A binder for this site has to cover exposed hydrophobic side chains while coping with the charged and polar groups around them. Burying a nonpolar surface is generally favorable, but burying a charge or a hydrogen-bonding group without a partner has a cost. The target is the UPF0178 protein IME96_06635 from a Pseudomonadota bacterium, and the binder is a 79-residue miniprotein. All structures and binding outcomes here come from computer prediction, and none has been measured.

Target sequence: MESSEIGGDAKSQTEAAPRLFIDADGFPNIDLSLEIAKNNHIDVVLVGNYTQNLSRFEGRQGVEIMEVAEGSDAADFSIISAVKKGDMLLTGDIGLASVVLAAGVKVLDSRGNEYRAETIDYRLHKRHEGKKRRRGGGRTKGPRKLTSDDIEKFENKLNRLIDMASPSTSSG

Starting binder sequence: MRRRFSLSEVISESRAVRFLLRLFLRLAREYRRAKRSGSSSAEEIKREIESIYDFFFKYFPDDKQAKYFRFQYEAVRRE

Here is the predicted structure of the unmutated complex.
């Protein structure tokens, strides 16, 4: 007679607000990302371990800290199990990105490049490998620094991604 | 809700499946170690393994690795 399963599946209504997950391991623009999310009223889930100094964000409105074990795949697991369709993820890990894209999650890297199912594949991977190898003779220098153009692109793309996810609040 | 499947998307799913299987196998190794040492963390790791298994079969049920994934999961359950 009455539906007995309402409580089990009713956690997310059709209007569940999208969230921004941040894979904090090695992601450089955390403070900027939190500022953008705050300005757009998007809840953030910040995923990382104790070595990433996430405690400085504790108690901040709209920010949930998902602390995970160091030196394991715990962050990857936590993100995969927590995301739902419509969420957003910030990560530089192409493997993790490829997984959550299947769940309908939009994914951006620290340089403002959006991972897409049709290009995350061998084409994107091959272009990066081939060009880097040929140009550097098969060797790369140390970590590449983000330029101001990279940061500006990232900021612009993140704002657009959030705006598209929140149609009722597009006052920008 | 149906996603378009191009050659690129098939390869992307294969990359995702490889990532999930790698994660699963690492968790299975950690589970066996925790079980041998009597660690209370073994049950938490087992639940993590189950979550990855459920995710795989929710999104990639027809992948060619499905038989291998199921075989490995059954090995974990028997332990």
């Amino acid at each position: 007679m009455e539906s007995s399963e309402i409580g089990g599946d009713a956690k997310s209504q059709t209007e569940a607000a999208p969230r921004l997950f941040i894979d904090a391991d090695g992601f450089p623009n955390i403070d900027l990302s939190l500022e953008i999310a705050k300005n757009n009223h998007i809840d953030v889930v910040l995923v990382g371990n104790y070595t990433q100094n996430l405690s400085r964000f504790e108690g901040r409105q709209g920010v949930e800290i998902m602390e995970v074990a160091e030196g394991s795949d715990a962050a990857d697991f936590s993100i995969i199990s927590a995301v739902k369709k419509g969420d957003m993820l910030l990560t530089g890990d192409i493997g993790l990105a490829s997984v959550v894209l299947a769940a309908g999650v939009k994914v951006l890297d620290s340089r403002g490049n959006e991972y897409r199912a049709e290009t995350i594949d061998y084409r994107l991977h091959k272009r990066h490998e081939g060009k880097k190898r040929r140009r550097g003779g098969g060797r790369t220098k140390g970590p590449r620094k983000l330029t101001s153009d990279d940061i500006e692109k990232f900021e612009n793309k993140l704002n657009r991604l959030i705006d598209m996810a929140s149609p009722s609040t597009s006052s920008g | 809700m149906r996603r378009r499947f191009s050659l690129s998307e098939v390869i992307s799913e294969s990359r995702a499946v490889r990532f999930l299987l790698r994660l699963f196998l690492r968790l299975a190794r950690e589970y066996r170690r925790a079980k041998r040492s009597g660690s209370s963390s073994a049950e938490e790791i087992k639940r993590e393994i189950e979550s990855i298994y459920d995710f795989f079969f929710k999104y990639f049920p027809d992948d060619k690795q499905a038989k291998y994934f199921r075989f490995q999961y059954e090995a974990v359950r028997r332990e």

The binder meets a largely helical target surface with two helices of its own. On its first helix, A16, F19 and L20 gather around target V99, and R26 forms a salt bridge with target D73. On its second, E48, S51 and I52 lie against target F77, while F55 and Y59 reach target A103. Each edit changes a binder residue, and each candidate is compared with the parent sequence, the best design up to that point.

The candidate L27→Y, on the first helix, is predicted to bind worse. The leucine has no steady contact with the target. The tyrosine reaches target D73 and F77 and hydrogen-bonds to the backbone of D73 and A74, while binder L20 picks up target I80. These gains do not explain the decline, so added contacts alone are a poor guide. The parent keeps L27.

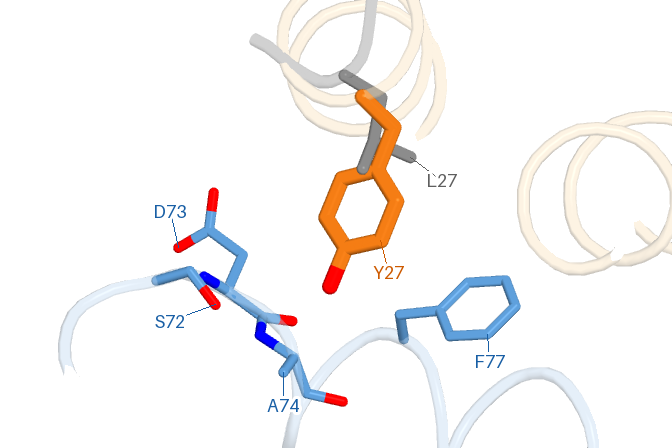
L27→Y near target D73, A74 and F77, with the old side chain in gray, the new one in orange and target residues in blue. Each close-up shows one of several predicted models, with close polar atoms joined by dashes; the text goes by what most predictions agree on, which may be fewer bonds.

With A16→Y, the expected affinity falls sharply. The alanine sits against target S98 and V99, whereas the tyrosine candidate cannot be placed on the target with confidence. A reasonable inference is that the helix runs too close to the target here to admit an aromatic ring.

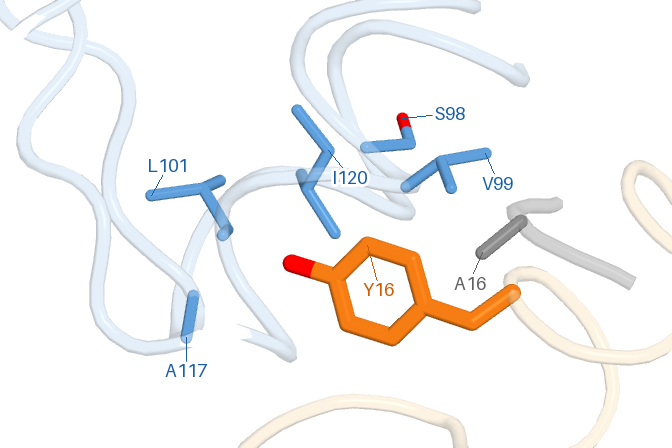
A16→Y with target S98, V99 and L101.

The edit F5→L is predicted to improve binding. This position lies in a loop ahead of the first helix, and neither side chain touches the target steadily, so the contacts offer no explanation. The candidate becomes the parent sequence.

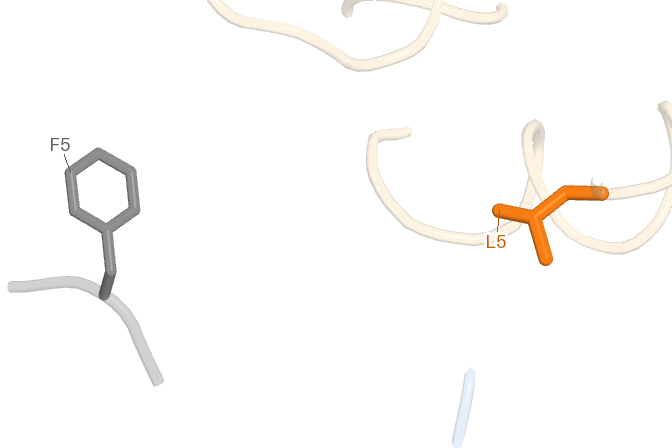
F5→L, with the old binder laid onto the new pose and no target residue close enough to draw.

Making K46→F on the second helix is expected to reduce affinity. Neither residue has a steady target contact. Elsewhere, binder S12 gains target A117, but hydrogen bonds are lost from binder R15 to target I120 and D121 and from binder A16 to target S98. Any effect is presumably indirect, and the edit is dropped.

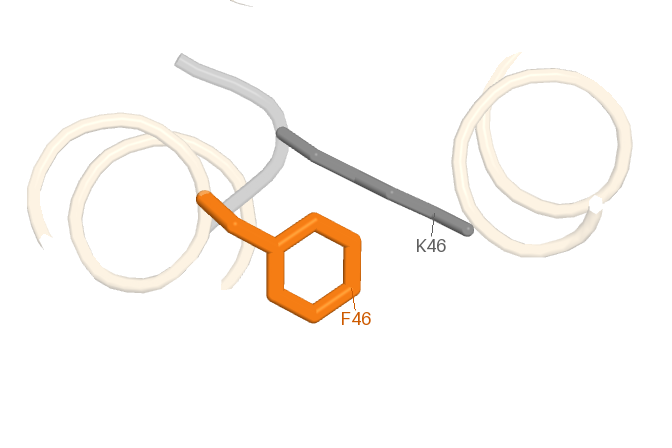
K46→F, with no target residue close enough to draw.

S8→G, early in the first helix, leaves predicted binding about the same. In this parent the serine holds no steady contact, and the glycine only grazes target A117 and E118. Binder E9 now meets both, bringing like charges together at E118, while binder R15 loses its contacts with target I120, D121 and L124. The rearrangement brings no clear benefit, so S8 stays.

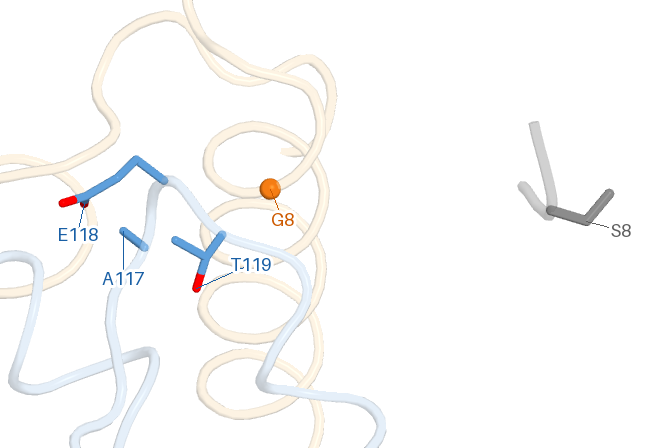
S8→G near target A117, E118 and T119, with the old binder laid onto the new pose.

The candidate carrying F19→S is predicted to bind worse. In the middle of the first helix, the phenylalanine covers target D76, G95, L96 and V99, whereas serine only brushes G95, S98 and V99. Binder R15 also loses its hydrogen bonds to target I120 and D121. A small polar group probably leaves this mostly nonpolar patch poorly covered.

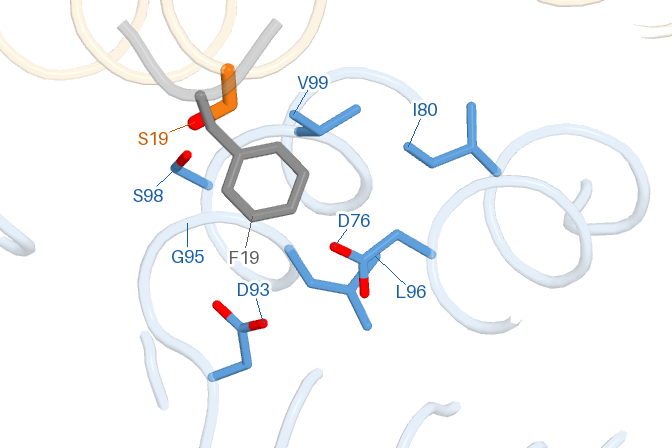
F19→S with target D76, G95, L96 and V99.

One turn away, R15→V is expected to enhance affinity. The arginine lies against target I94, S98 and L124 and hydrogen-bonds to I120 and D121, but it also sits near the positive charge of target R127. Valine keeps just the S98 contact, while binder S8 engages target E118 and binder I11 meets target D121. Relief of charge repulsion, together with a compact side chain, may outweigh the lost hydrogen bonds. V15 is carried forward.

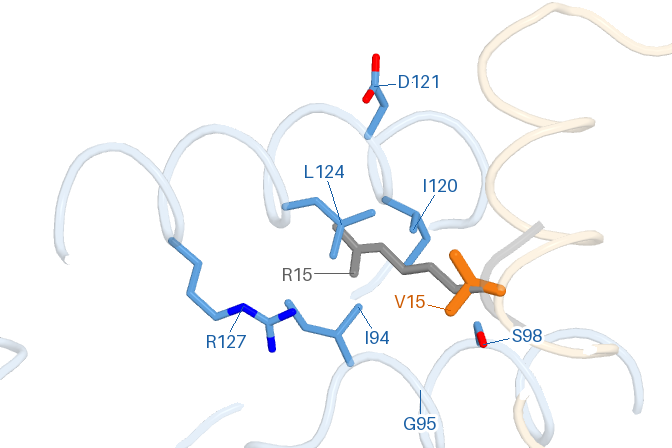
R15→V with target I94, S98, I120, D121, L124 and R127.

Predicted binding weakens with Y59→M, on the second helix. Both side chains rest on target A102 and A103, so the contacts do not distinguish them. Perhaps a flat, rigid ring covers these small alanines better than a flexible chain does. The parent retains Y59.

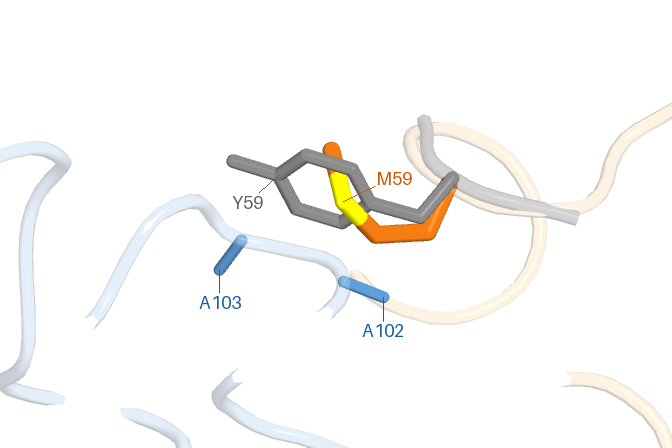
Y59→M with target A102 and A103.

For S12→Q, on the first helix, the prediction is better binding. Serine touches target A117 and I120. The longer glutamine keeps both, extends to target S98 and L101, and hydrogen-bonds to the S98 backbone. Binder S8 gains target A117 but loses its hydrogen bond to E118, and binder A16 loses its own to S98. Glutamine plausibly suits this spot because its methylenes can lie against nonpolar groups while its amide finds a polar partner. It joins the parent sequence.

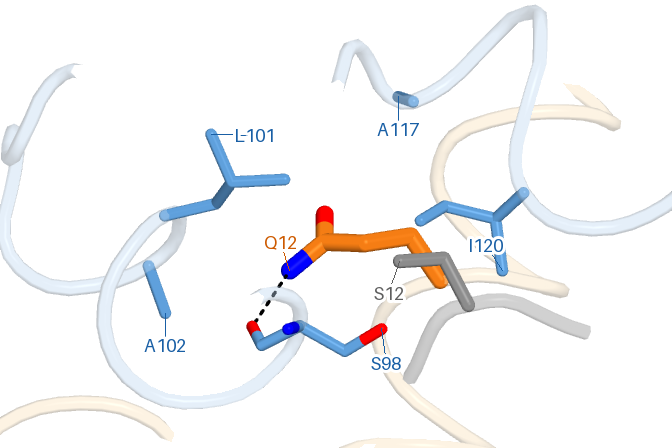
S12→Q with target S98, L101, A117 and I120.

The combination F19→I/L23→V/F55→L/F60→M is predicted to bind far worse. In the parent, F19 covers the patch around target L96, L23 touches target D73, F55 spans target I80, V99 and A103, and the loop residue F60 meets target A102. No reliable arrangement of the complex emerges for the candidate. Every replacement is hydrophobic but smaller, which suggests that size and shape matter, although no single edit can be blamed.

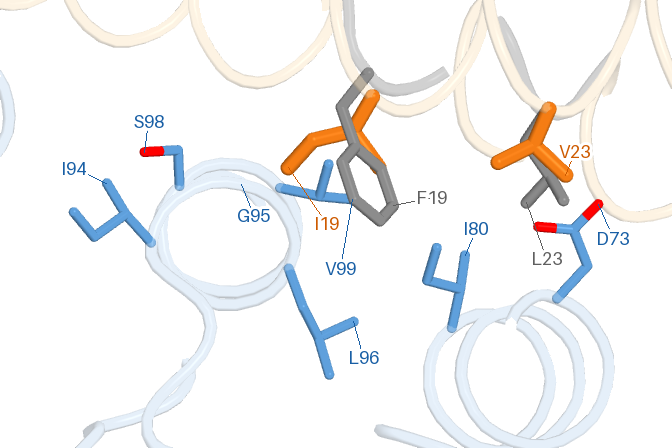
F19→I/L23→V near target D73, I80, L96 and V99, with the candidate laid onto the earlier design's pose.

A reduction in affinity is expected from I52→E. The isoleucine, on the second helix, leans on target F77. Glutamate makes no steady contact, and binder F19 loses touch with target I80. A carboxylate is likely a poor substitute for a hydrocarbon against this ring, and I52 stays.

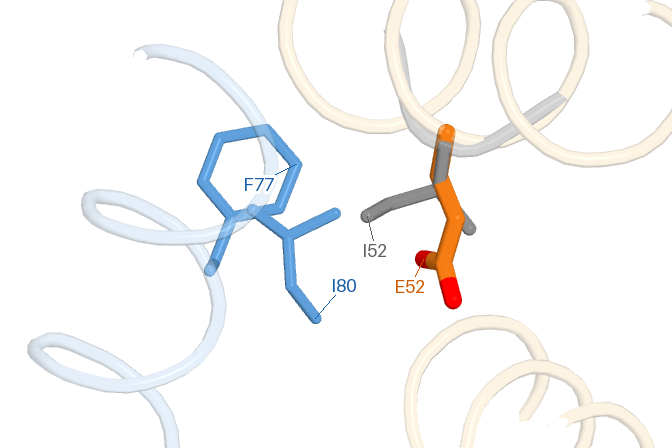
I52→E with target F77 and I80.

Together, I11→R/F19→L/R26→K/Y59→E are expected to reduce affinity greatly. R11 adds a salt bridge to the existing contact with target D121, and K26 keeps the bridge to target D73 but no longer lies against that residue. L19 retains target G95 and V99 while giving up D76, I80 and L96, and E59 holds target A103 but loses A102. The new salt bridge apparently cannot offset the lost packing, though the separate effects of the edits are unknown.

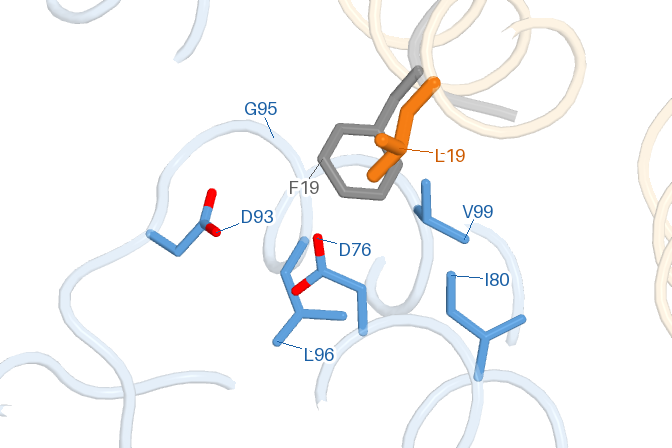
F19→L with target D76, I80, G95, L96 and V99.

Applied to the present parent, S8→G makes no appreciable difference to predicted binding. The serine now rests on target A117 and E118, and glycine barely reaches them. That contact therefore seems to contribute little, and the parent is unchanged.

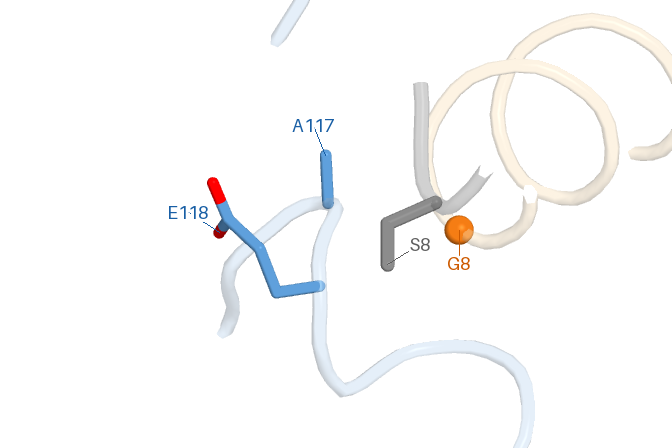
S8→G with target A117 and E118.

The candidate F19→P is predicted to bind much worse. It gives up the ring that touches target D76, I80, G95, L96 and V99, and its position on the target becomes uncertain. Proline cannot cover the same area, and because it lacks a backbone NH it may also distort the helix.

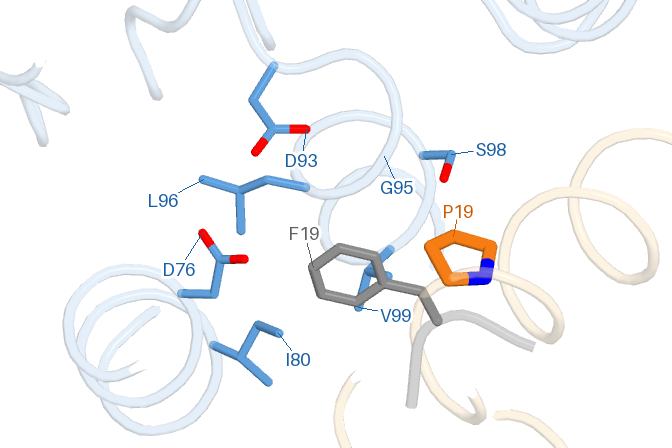
F19→P with target D76, I80, G95, L96 and V99.

S8→N is expected to lower affinity. Asparagine keeps the serine's contact with target E118 but loses A117, while binder L27 gains target F77. Since glycine is tolerated here, the larger side chain is a likelier cause than the lost contact. S8 remains.

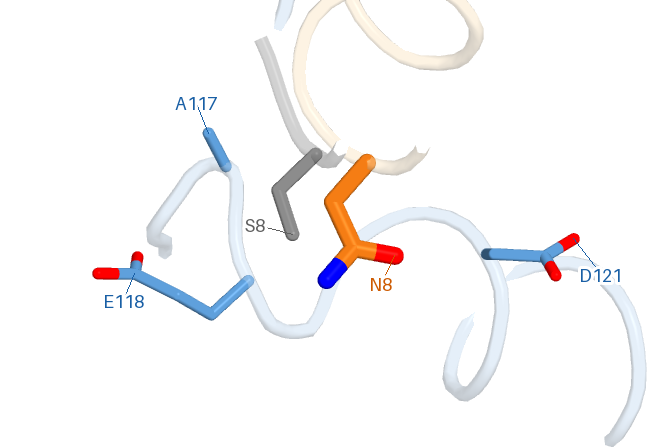
S8→N with target A117, E118 and D121.

With V15→F, the binder is predicted to bind far worse. Valine touches target S98 and I120, whereas the ring meets G95, S98 and L124. Binder Q12 loses its packing against target S98, and binder F19 loses target I80. Valine fares better than both arginine and phenylalanine, which suggests that bulk here disturbs the seating of neighboring residues.

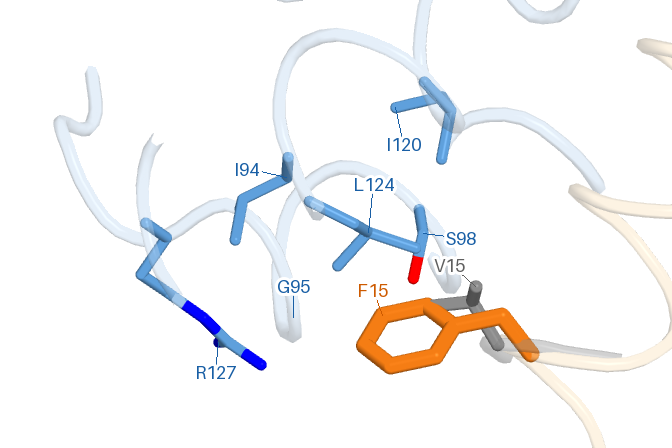
V15→F with target G95, S98, I120 and L124.

The set L7→R/A16→G/L27→Y/S51→E is expected to enhance affinity. Position 7 has no steady target contact before or after. G16 only skims target G95, S98 and V99, where alanine sat against the latter two. Y27 adds a contact with target F77, and E51, on the second helix, preserves the serine's contact with F77 and its hydrogen bond to target S81. No edit can take the credit individually, particularly as L27→Y alone is unfavorable in the starting design. All four enter the parent sequence.

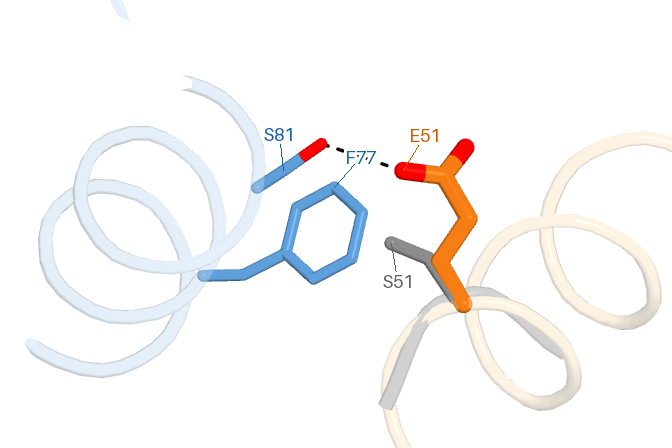
S51→E with target F77 and S81.

Under E44→R, predicted binding is essentially unchanged. Neither residue at this second-helix position contacts the target steadily, although binder Y27 now also reaches target D73. The charge reversal seems to matter little, and E44 is kept.

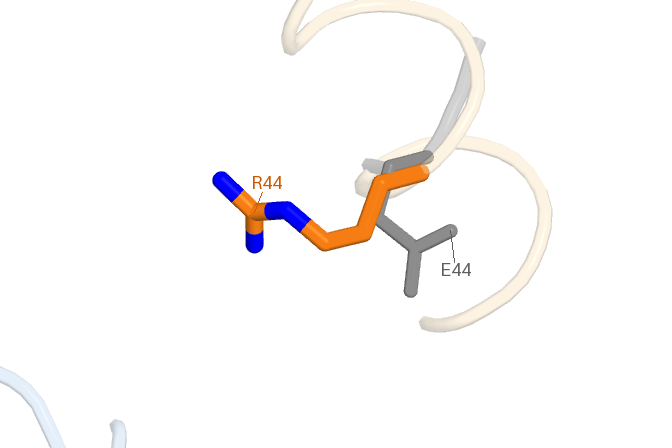
E44→R, with no target residue close enough to draw.

The best design overall carries F5→L/L7→R/S12→Q/R15→V/A16→G/L27→Y/S51→E. It is predicted to bind far better than the starting design, and its interface is modelled with confidence.

Final binder sequence: MRRRLSRSEVIQESVGVRFLLRLFLRYAREYRRAKRSGSSSAEEIKREIEEIYDFFFKYFPDDKQAKYFRFQYEAVRRE

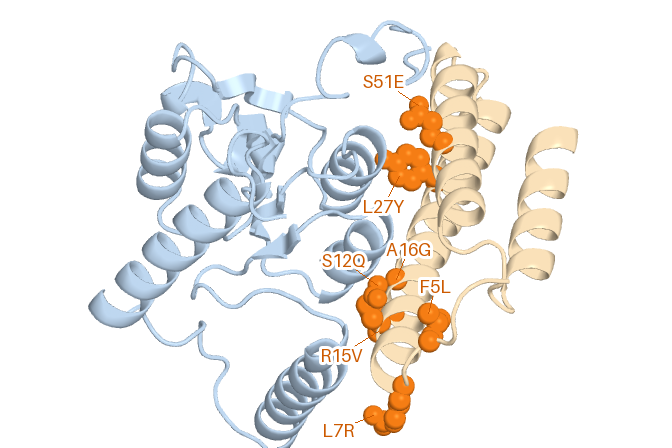
The whole final complex, with the target in pale blue, the binder in pale orange and side chains that differ from the start as orange spheres.

For this target, the predictions favor broad nonpolar coverage of the surface from F77 and I80 across to V99 and A103. They favor phenylalanine at binder position 19 over target G95, L96 and V99, hydrophobic isoleucine at 52 against target F77, and tyrosine at 59 over target A102 and A103. Binder L20, L23, F55 and F60 complete this layer, although none is tested alone. Beside target S98, the preference is for compact side chains, valine at 15 and alanine or glycine at 16, with a longer glutamine at 12 reaching the target backbone. Position 8 does best when small. The best design also pairs binder R26 with target D73 and binder E51 with target S81, but the separate worth of these polar contacts is unknown.

The predictions argue against aromatic bulk at binder positions 15 and 16, a long positive side chain near target R127, and a carboxylate at 52. They also disfavor serine or proline at 19 and shrinking several of the hydrophobic side chains at once. Throughout, a good fit to the target's shape appears to count for more than an extra hydrogen bond or salt bridge.